The target was universal stress protein YxiE from Marine Group I.

Target sequence: MIKKILVGLDGSKNSIRALSNAIQLAKQTHSSIIGLFVVQAFPTDMGLMITLRGERKGKNYKHYVRIAKSMCTKKGVTFLDVIEYGEEGRKIVSFANKNKIDVIVIGSRGMGKLREVFLGSTSNYVVHSSKIPVLIIK

Starting binder: MKEEAKKIAEKIKEVFGDDAKLKVYEADGDVIAELENTEETIEKLLKIAKEVLKEYDSYDATLILEGKTVTAYFLSKN

Computed backbone of the complex, before any changes:
């Protein structure tokens, strides 16, 4: 039974497409969606250092959450936003395990088979590392 | 090839055996299934994926949706 869907959000067109598909699945299965936004950062002796990419994404977090909430509300789907800091693929997998997620949904524009043609680094990590089914939206 | 792969393929064929668009491939312990991208197909494939991941810790399970096609990849970690 599918009740909790995790969607990786990064503000890209790929992540919005992933959210659209997750909403369709959530309606079909009467599930809720958790949108996980990961600000890219790495640990140092002084604490977490946010990358330039993470800084850009973080500035737009509130905007993307508002858009995601609107998309879910229009379809009657329950949505909860979460922000975390770190390496995106690792945070997606760890969050999914800790929160009893039934399906991980992420977007990708990779080509070909998983073993021979590469997804993006985040998608590839999640597919390889997850004990939870992964739904990739191309 | 691997006995686990054969059992996964059989599970897929049991669920979708009458579907004319079903294509199942086995290679090197992996199982790949192609079907039409419909709400029913995706839900059934996700159910199979959850069962496979519960039963076999040597596999991952990924569905890729692209256009009118959904492809399920059950890839052996060995």
């Amino acid at each position: 039974m599918i009740k909790k869907i995790l969607v990786g959000l990064d503000g890209s067109k790929n992540s919005i497409r992933a959210l659209s598909n997750a909403i369709q699945l959530a309606k079909q299965t009467h599930s809720s969606i958790i949108g996980l936004f990961v600000v890219q950062a790495f640990p140092t002796d002084m604490g977490l250092m946010i990358t330039l990419r993470g800084e850009r994404k973080g500035k737009n977090y509130k905007h993307y959450v508002r858009i995601a909430k609107s998309m879910c509300t229009k379809k009657g789907v329950t949505f909860l936003d979460v922000i975390e800091y770190g390496e995106e693929g690792r945070k997606i997998v760890s969050f999914a395990n800790k929160n009893k997620i039934d399906v991980i949904v992420i977007g990708s524009r990779g080509m070909g088979k998983l073993r021979e043609v590469f997804l993006g680094s985040t998608s590839n990590y999640v597919v390889h590392s997850s004990k939870i089914p992964v739904l990739i939206i191309k | 090839m691997k006995e686990e792969a054969k059992k996964i393929a059989e599970k897929i064929k049991e669920v979708f055996g009458d579907d004319a668009k079903l294509k199942v491939y086995e290679a090197d312990g992996d199982v790949i299934a192609e079907l039409e991208n419909t709400e029913e197909t995706i839900e059934k494939l996700l159910k199979i994926a959850k069962e496979v991941l519960k039963e076999y810790d040597s596999y991952d399970a990924t569905l890729i949706l692209e256009g009118k096609t959904v492809t399920a990849y059950f890839l052996s970690k060995n």

Every structure and binding outcome described here came from computation, not experiment.

The first step made three swaps in the binder's third strand: A61V, T62I and L63M. A61 and L63 had formed backbone hydrogen bonds with the target strand spanning V134 to I136, while T62 touched target L114, V127, V134 and I136. When the swaps entered the starting design, predicted binding declined sharply. No reliable complex emerged, and no single swap could be blamed. The starting design remained the template, the best design so far.

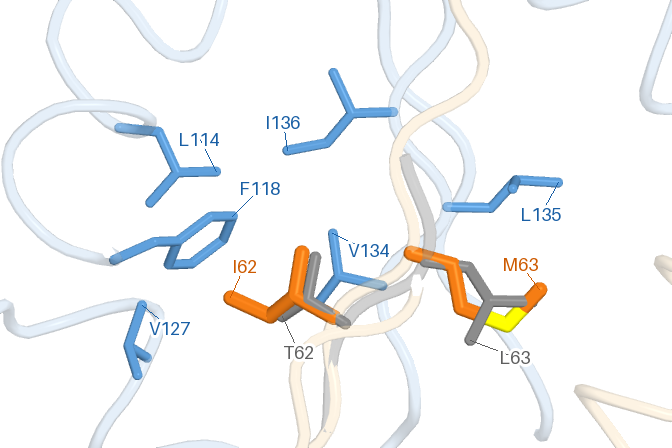
Binder swaps T62I and L63M near target L114, V127 and V134 to I136, with old side chains gray, new ones orange and target residues blue. Dashes in these pictures mark polar contacts in a single prediction; the text goes by what most predictions agree on, which may be fewer bonds.

K50E reversed a charge in the binder's second helix, where the lysine had formed a salt bridge with target D102 and contacted M1 and P133. The swap was likely a major setback. The binder could no longer be placed with confidence, plausibly because glutamate repelled D102.

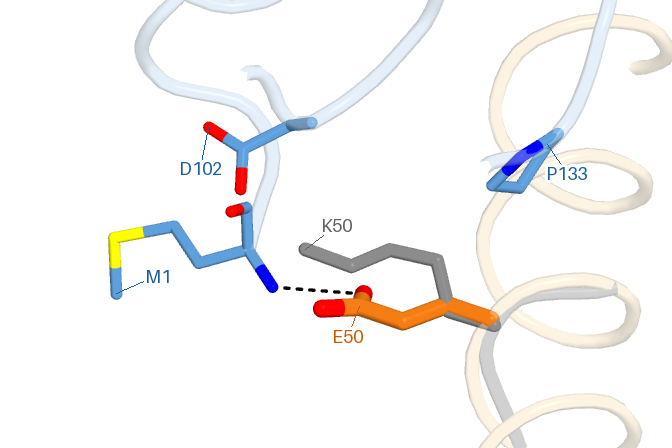
K50E beside target M1, D102 and P133.

On the same helix, L46Q replaced a leucine nestled against target I2, L25 and V103. In silico, it lowered affinity greatly. The binding mode became uncertain, probably because a polar amide suited this hydrophobic patch poorly.

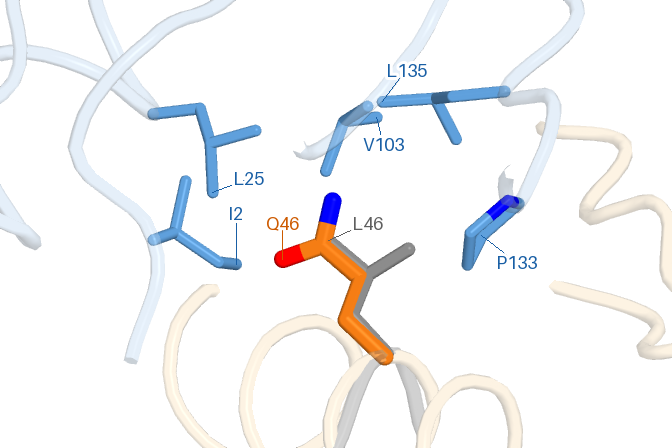
L46Q, overlaid on the earlier pose, near target I2, L25 and V103.

T62A trimmed the third-strand threonine that lay against target L114, V127, V134 and I136. Under this swap, predicted binding was better, and the variant became the template. Alanine retained only V127, while binder I64 moved from target L114 to I136 and binder L53 reached target K131. Binder K50 and A61 lost hydrogen bonds, so the contacts gave no simple explanation, though a smaller side chain may have eased the fit.

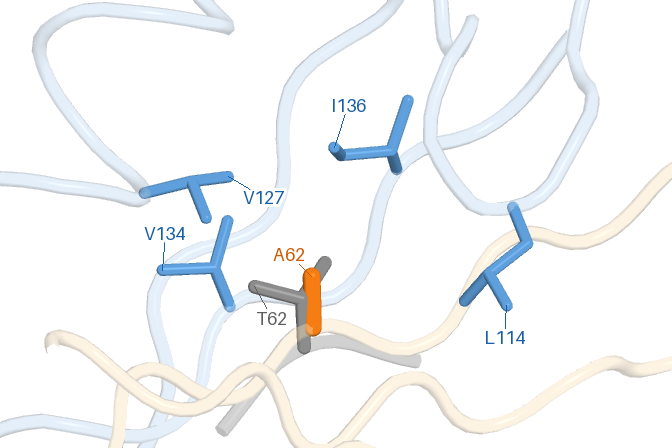
T62A beside target L114, V127, V134 and I136.

Next door, L63F enlarged a leucine that rested on target L135 and paired its backbone with V134 and I136. With phenylalanine in the template, modelled binding fell steeply. Those contacts all survived, although binder I64 lost target I136 and binder L46 and Y73 gained contacts. The ring may have disturbed the surrounding packing.

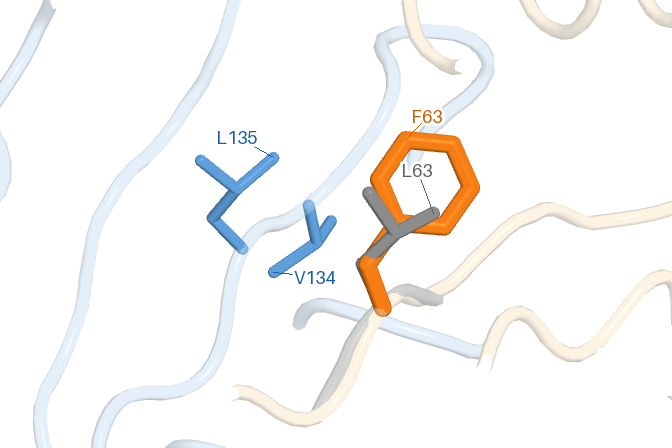
L63F beside target V134 and L135.

The next step combined I32L in the second strand with I64A and L65I in the third. I32 had no steady partner, I64 touched target I136 and K138, and L65 lay against target L135 and I137. The combination was likely a severe setback. I65 kept the leucine's contacts, L32 reached target L114 and A64 met target M111 instead of its former partners. Farther away, binder L46 lost target I2 and binder K50 lost its salt bridge. These losses may have mattered, but the swaps' effects could not be separated.

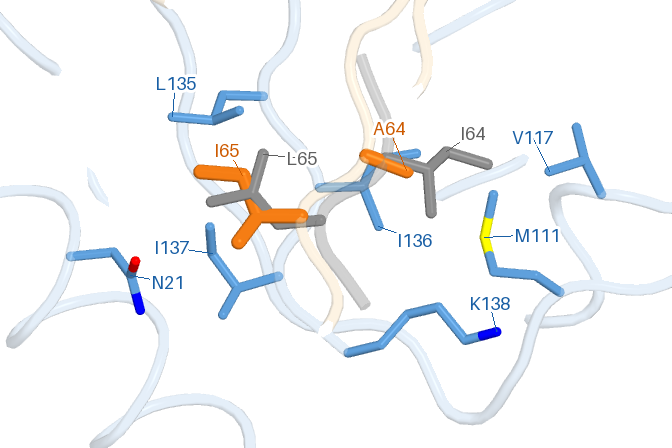
L65I and I64A near target M111 and L135 to K138.

D30E lengthened the second-strand aspartate that formed a salt bridge with target R115. In silico, affinity dropped. Glutamate only grazed R115, which now met binder Y25 and I32. The bridge apparently depended on side-chain length as well as charge.

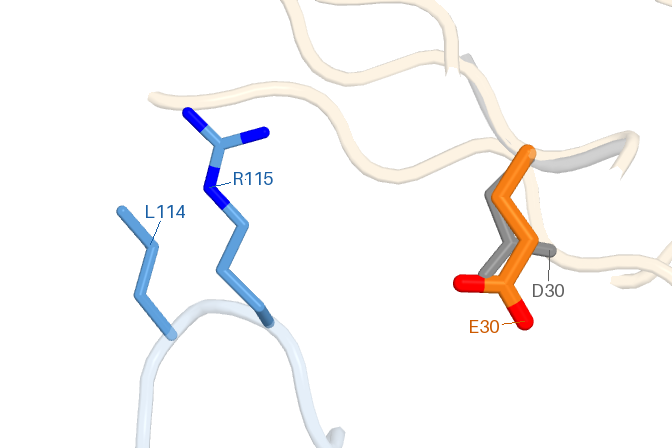
D30E beside target L114 and R115.

A49M replaced a second-helix alanine that sat against target P133. Under this swap, predicted binding was much worse. Methionine still touched P133, but binder L53 no longer did, and binder K50 lost its bridge to target D102. The extra bulk probably pushed these neighbours from their partners.

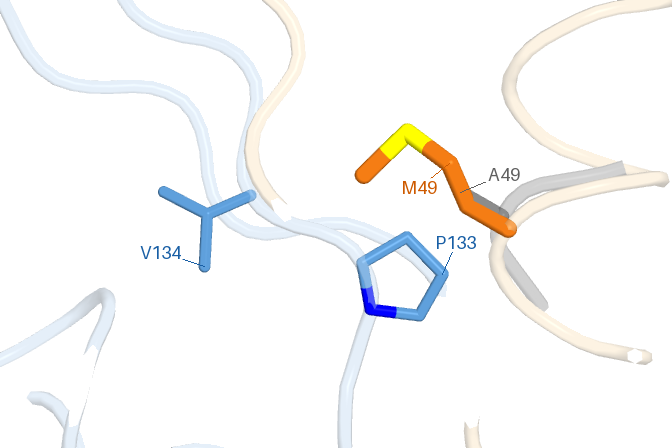
A49M beside target P133 and V134.

L65N put an amide where the third-strand leucine had covered target L135 and I137. When it entered the template, computed binding declined. Asparagine preserved the backbone bonds to target I136 and K138 and added a hydrogen bond to target N21, which seemingly did not repay the lost hydrophobic packing.

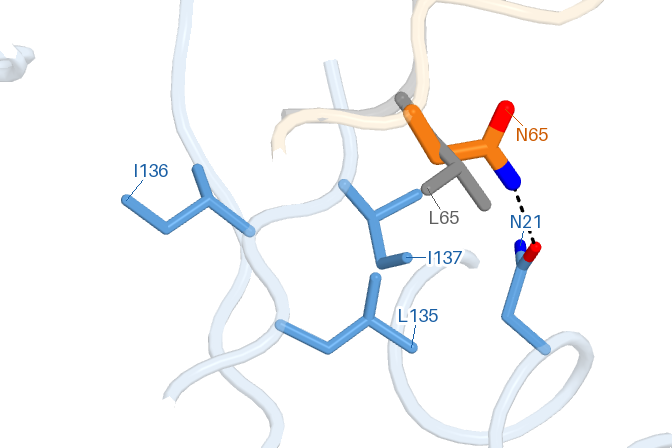
L65N near target N21, L135 and I137.

L46Y, Y59H and L65W came together. L46 had occupied the target's I2, L25 and V103 patch, Y59 in the third strand had brushed target K131, and L65 had rested on target L135 and I137. The trio was likely a large step backward. No dependable complex was found. Two large rings may have crowded the leucine sites, although neither was tested alone.

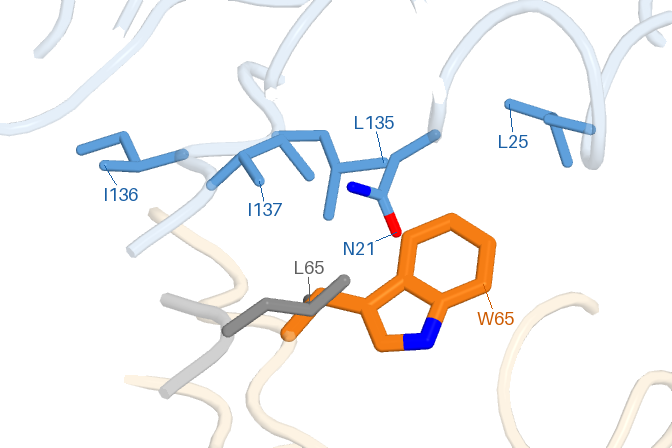
L65W near target N21, L25, L135 and I137.

Another step joined E39P and I42V in the second helix with D60T in the third strand. The backbone of E39 had bonded to target Q28, I42 had touched target L135, and D60 had hydrogen-bonded to target H128. In silico, the set raised affinity, and all three joined T62A in the template. P39 and V42 kept their predecessors' contacts, while T60 leaned against H128. Binder D57 and A61 regained backbone bonds to target K131 and V134, respectively. Better strand pairing may explain the gain, which could not be assigned to any one swap.

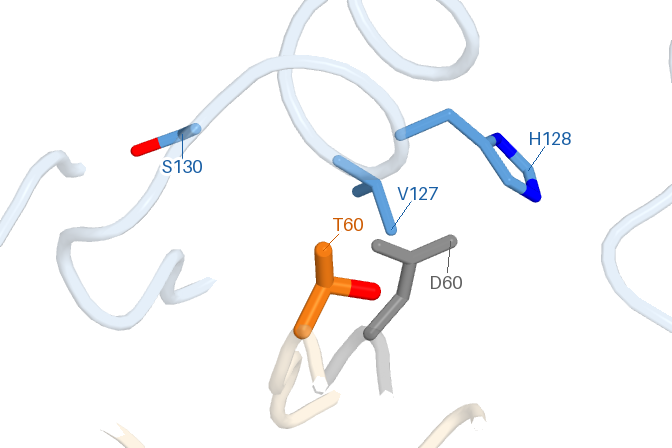
D60T beside target V127, H128 and S130.

K47E reversed the charge of a second-helix lysine with no lasting target contact. Under this swap, predicted binding was essentially unaffected, and the template stood. Glutamate bonded to the backbone of target M1, and binder I32 touched target R115. A bond to a chain end, often mobile and exposed, may be worth little.

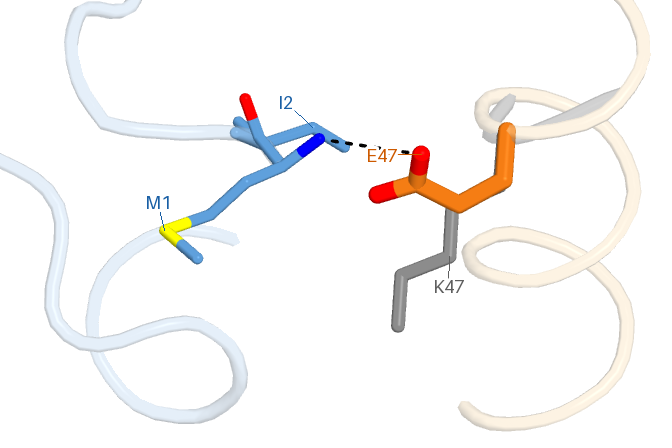
K47E beside target M1 and I2.

I64K placed a positive charge where the third-strand isoleucine had contacted target I136 and K138. Once it was introduced, modelled binding declined sharply. Lysine kept only K138, and binder V42 lost target L135. Reduced hydrophobic contact and neighbouring like charges were plausible causes.

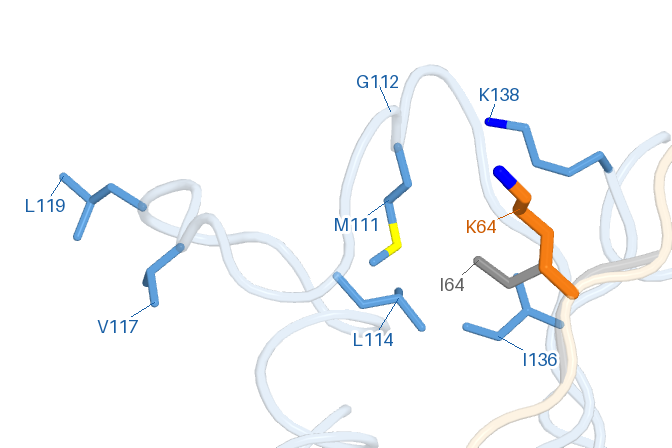
I64K near target L114, I136 and K138.

Y25K changed a first-strand tyrosine that had no steady contact with the target. It was likely an improvement, and it was carried into the template. Lysine found no regular partner either, so the contacts did not explain the gain.

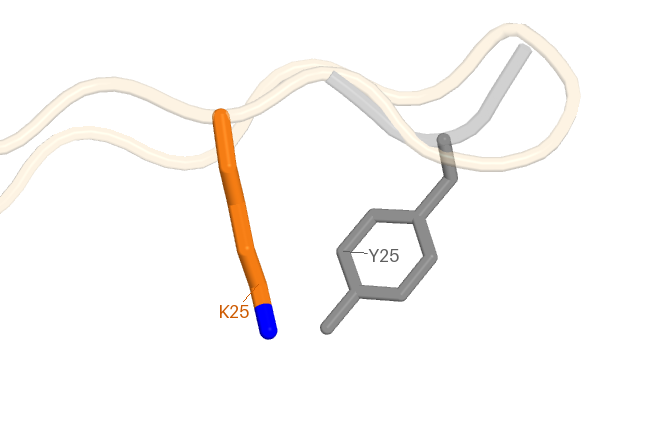
Y25K, with the earlier binder overlaid on the variant's pose and no target residue near enough to draw.

K77R altered a loop lysine lying near the like charge of target K131. In silico, affinity stayed about the same, and the swap was not kept. Arginine bonded to the backbones of target H128 and S130 but remained close to K131. The new bonds may simply have replaced bonds to water.

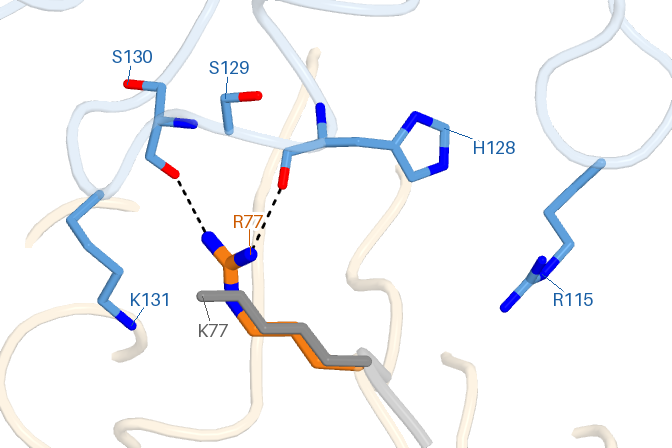
K77R near target H128, S130 and K131.

L46M, K50Y and Y59E were tried together. L46 had touched target I2, L25 and V103, K50 had engaged target M1, D102 and P133, and Y59 now had a backbone bond to target K131. Under these swaps, predicted binding was worse. M46 exchanged L25 for target P133 and L135, and E59 kept the backbone bond. Y50 lost M1 and held D102 through a hydrogen bond and packing. Losing the salt bridge may have contributed, though its cost was not isolated.

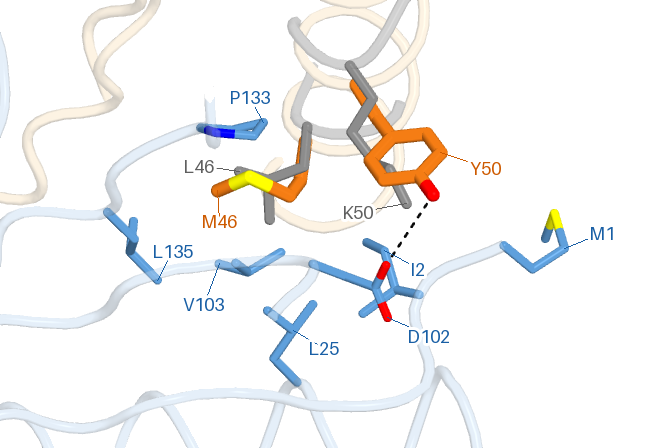
L46M and K50Y near target I2, L25, D102, V103 and P133.

L53Y replaced a second-helix leucine lying along target K131, I132 and P133. When tyrosine entered the template, computed binding declined. It kept those contacts and bonded to the backbone of target S130, but binder P39, K50 and Y56 lost hydrogen bonds to target Q28, M1 and K131, respectively. Accommodating the ring may have shifted the helix.

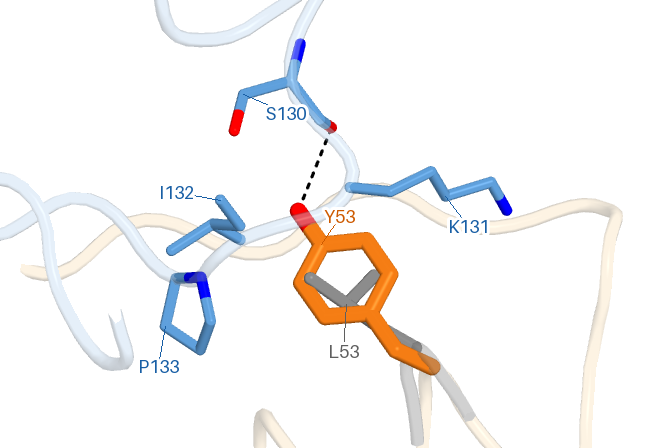
L53Y beside target S130 to P133.

S58D added a negative charge at a loop serine that only skimmed target K131. It was likely a wash, leaving the template unchanged. Aspartate also made only glancing contact, apparently too little for a useful salt bridge.

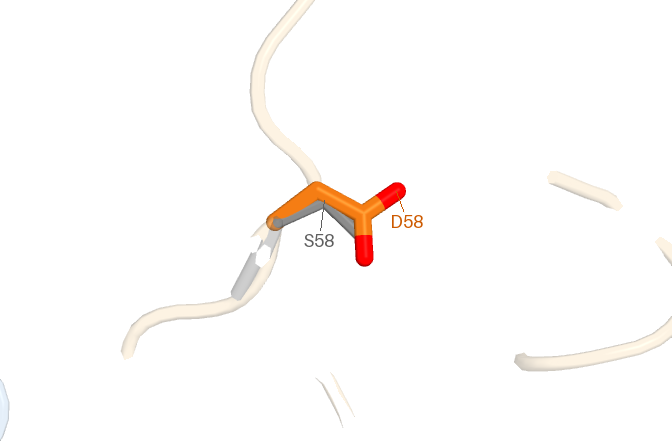
S58D, with no target residue near enough to draw.

The best design carried Y25K, E39P, I42V, D60T and T62A, and was predicted to bind far better than the starting binder, in a confidently modelled complex.

Final binder: MKEEAKKIAEKIKEVFGDDAKLKVKEADGDVIAELENTPETVEKLLKIAKEVLKEYDSYTAALILEGKTVTAYFLSKN

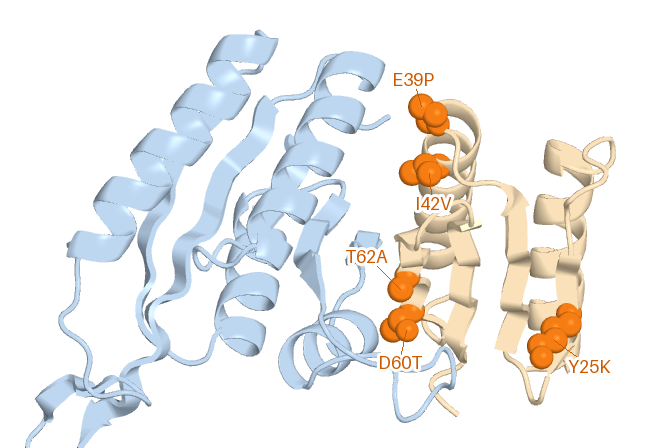
The final complex, with the target pale blue, the binder pale orange and side chains that differ from the start as orange spheres.

Overall, the predictions favored a binder whose third strand paired with target V134, I136 and K138 through the backbones of positions 61, 63 and 65. Along that strand they preferred a small alanine at 62 and aliphatic side chains at 63 to 65: leucine, isoleucine and leucine. On the binder's second helix, they favored leucine at 46 for the target's I2, L25 and V103 patch, alanine at 49 and leucine at 53 against target P133, and lysine at 50 opposite target D102. At binder position 30, aspartate suited target R115 better than glutamate did. Binder K25 was favored for no evident reason, and P39, V42 and T60 were supported only as a group.

The predictions argued against extra bulk at binder positions 49, 53 and 63, polar or charged side chains at 46, 64 and 65, and a negative charge at 50. Extra hydrogen bonds from positions 47 and 77 brought no clear predicted gain.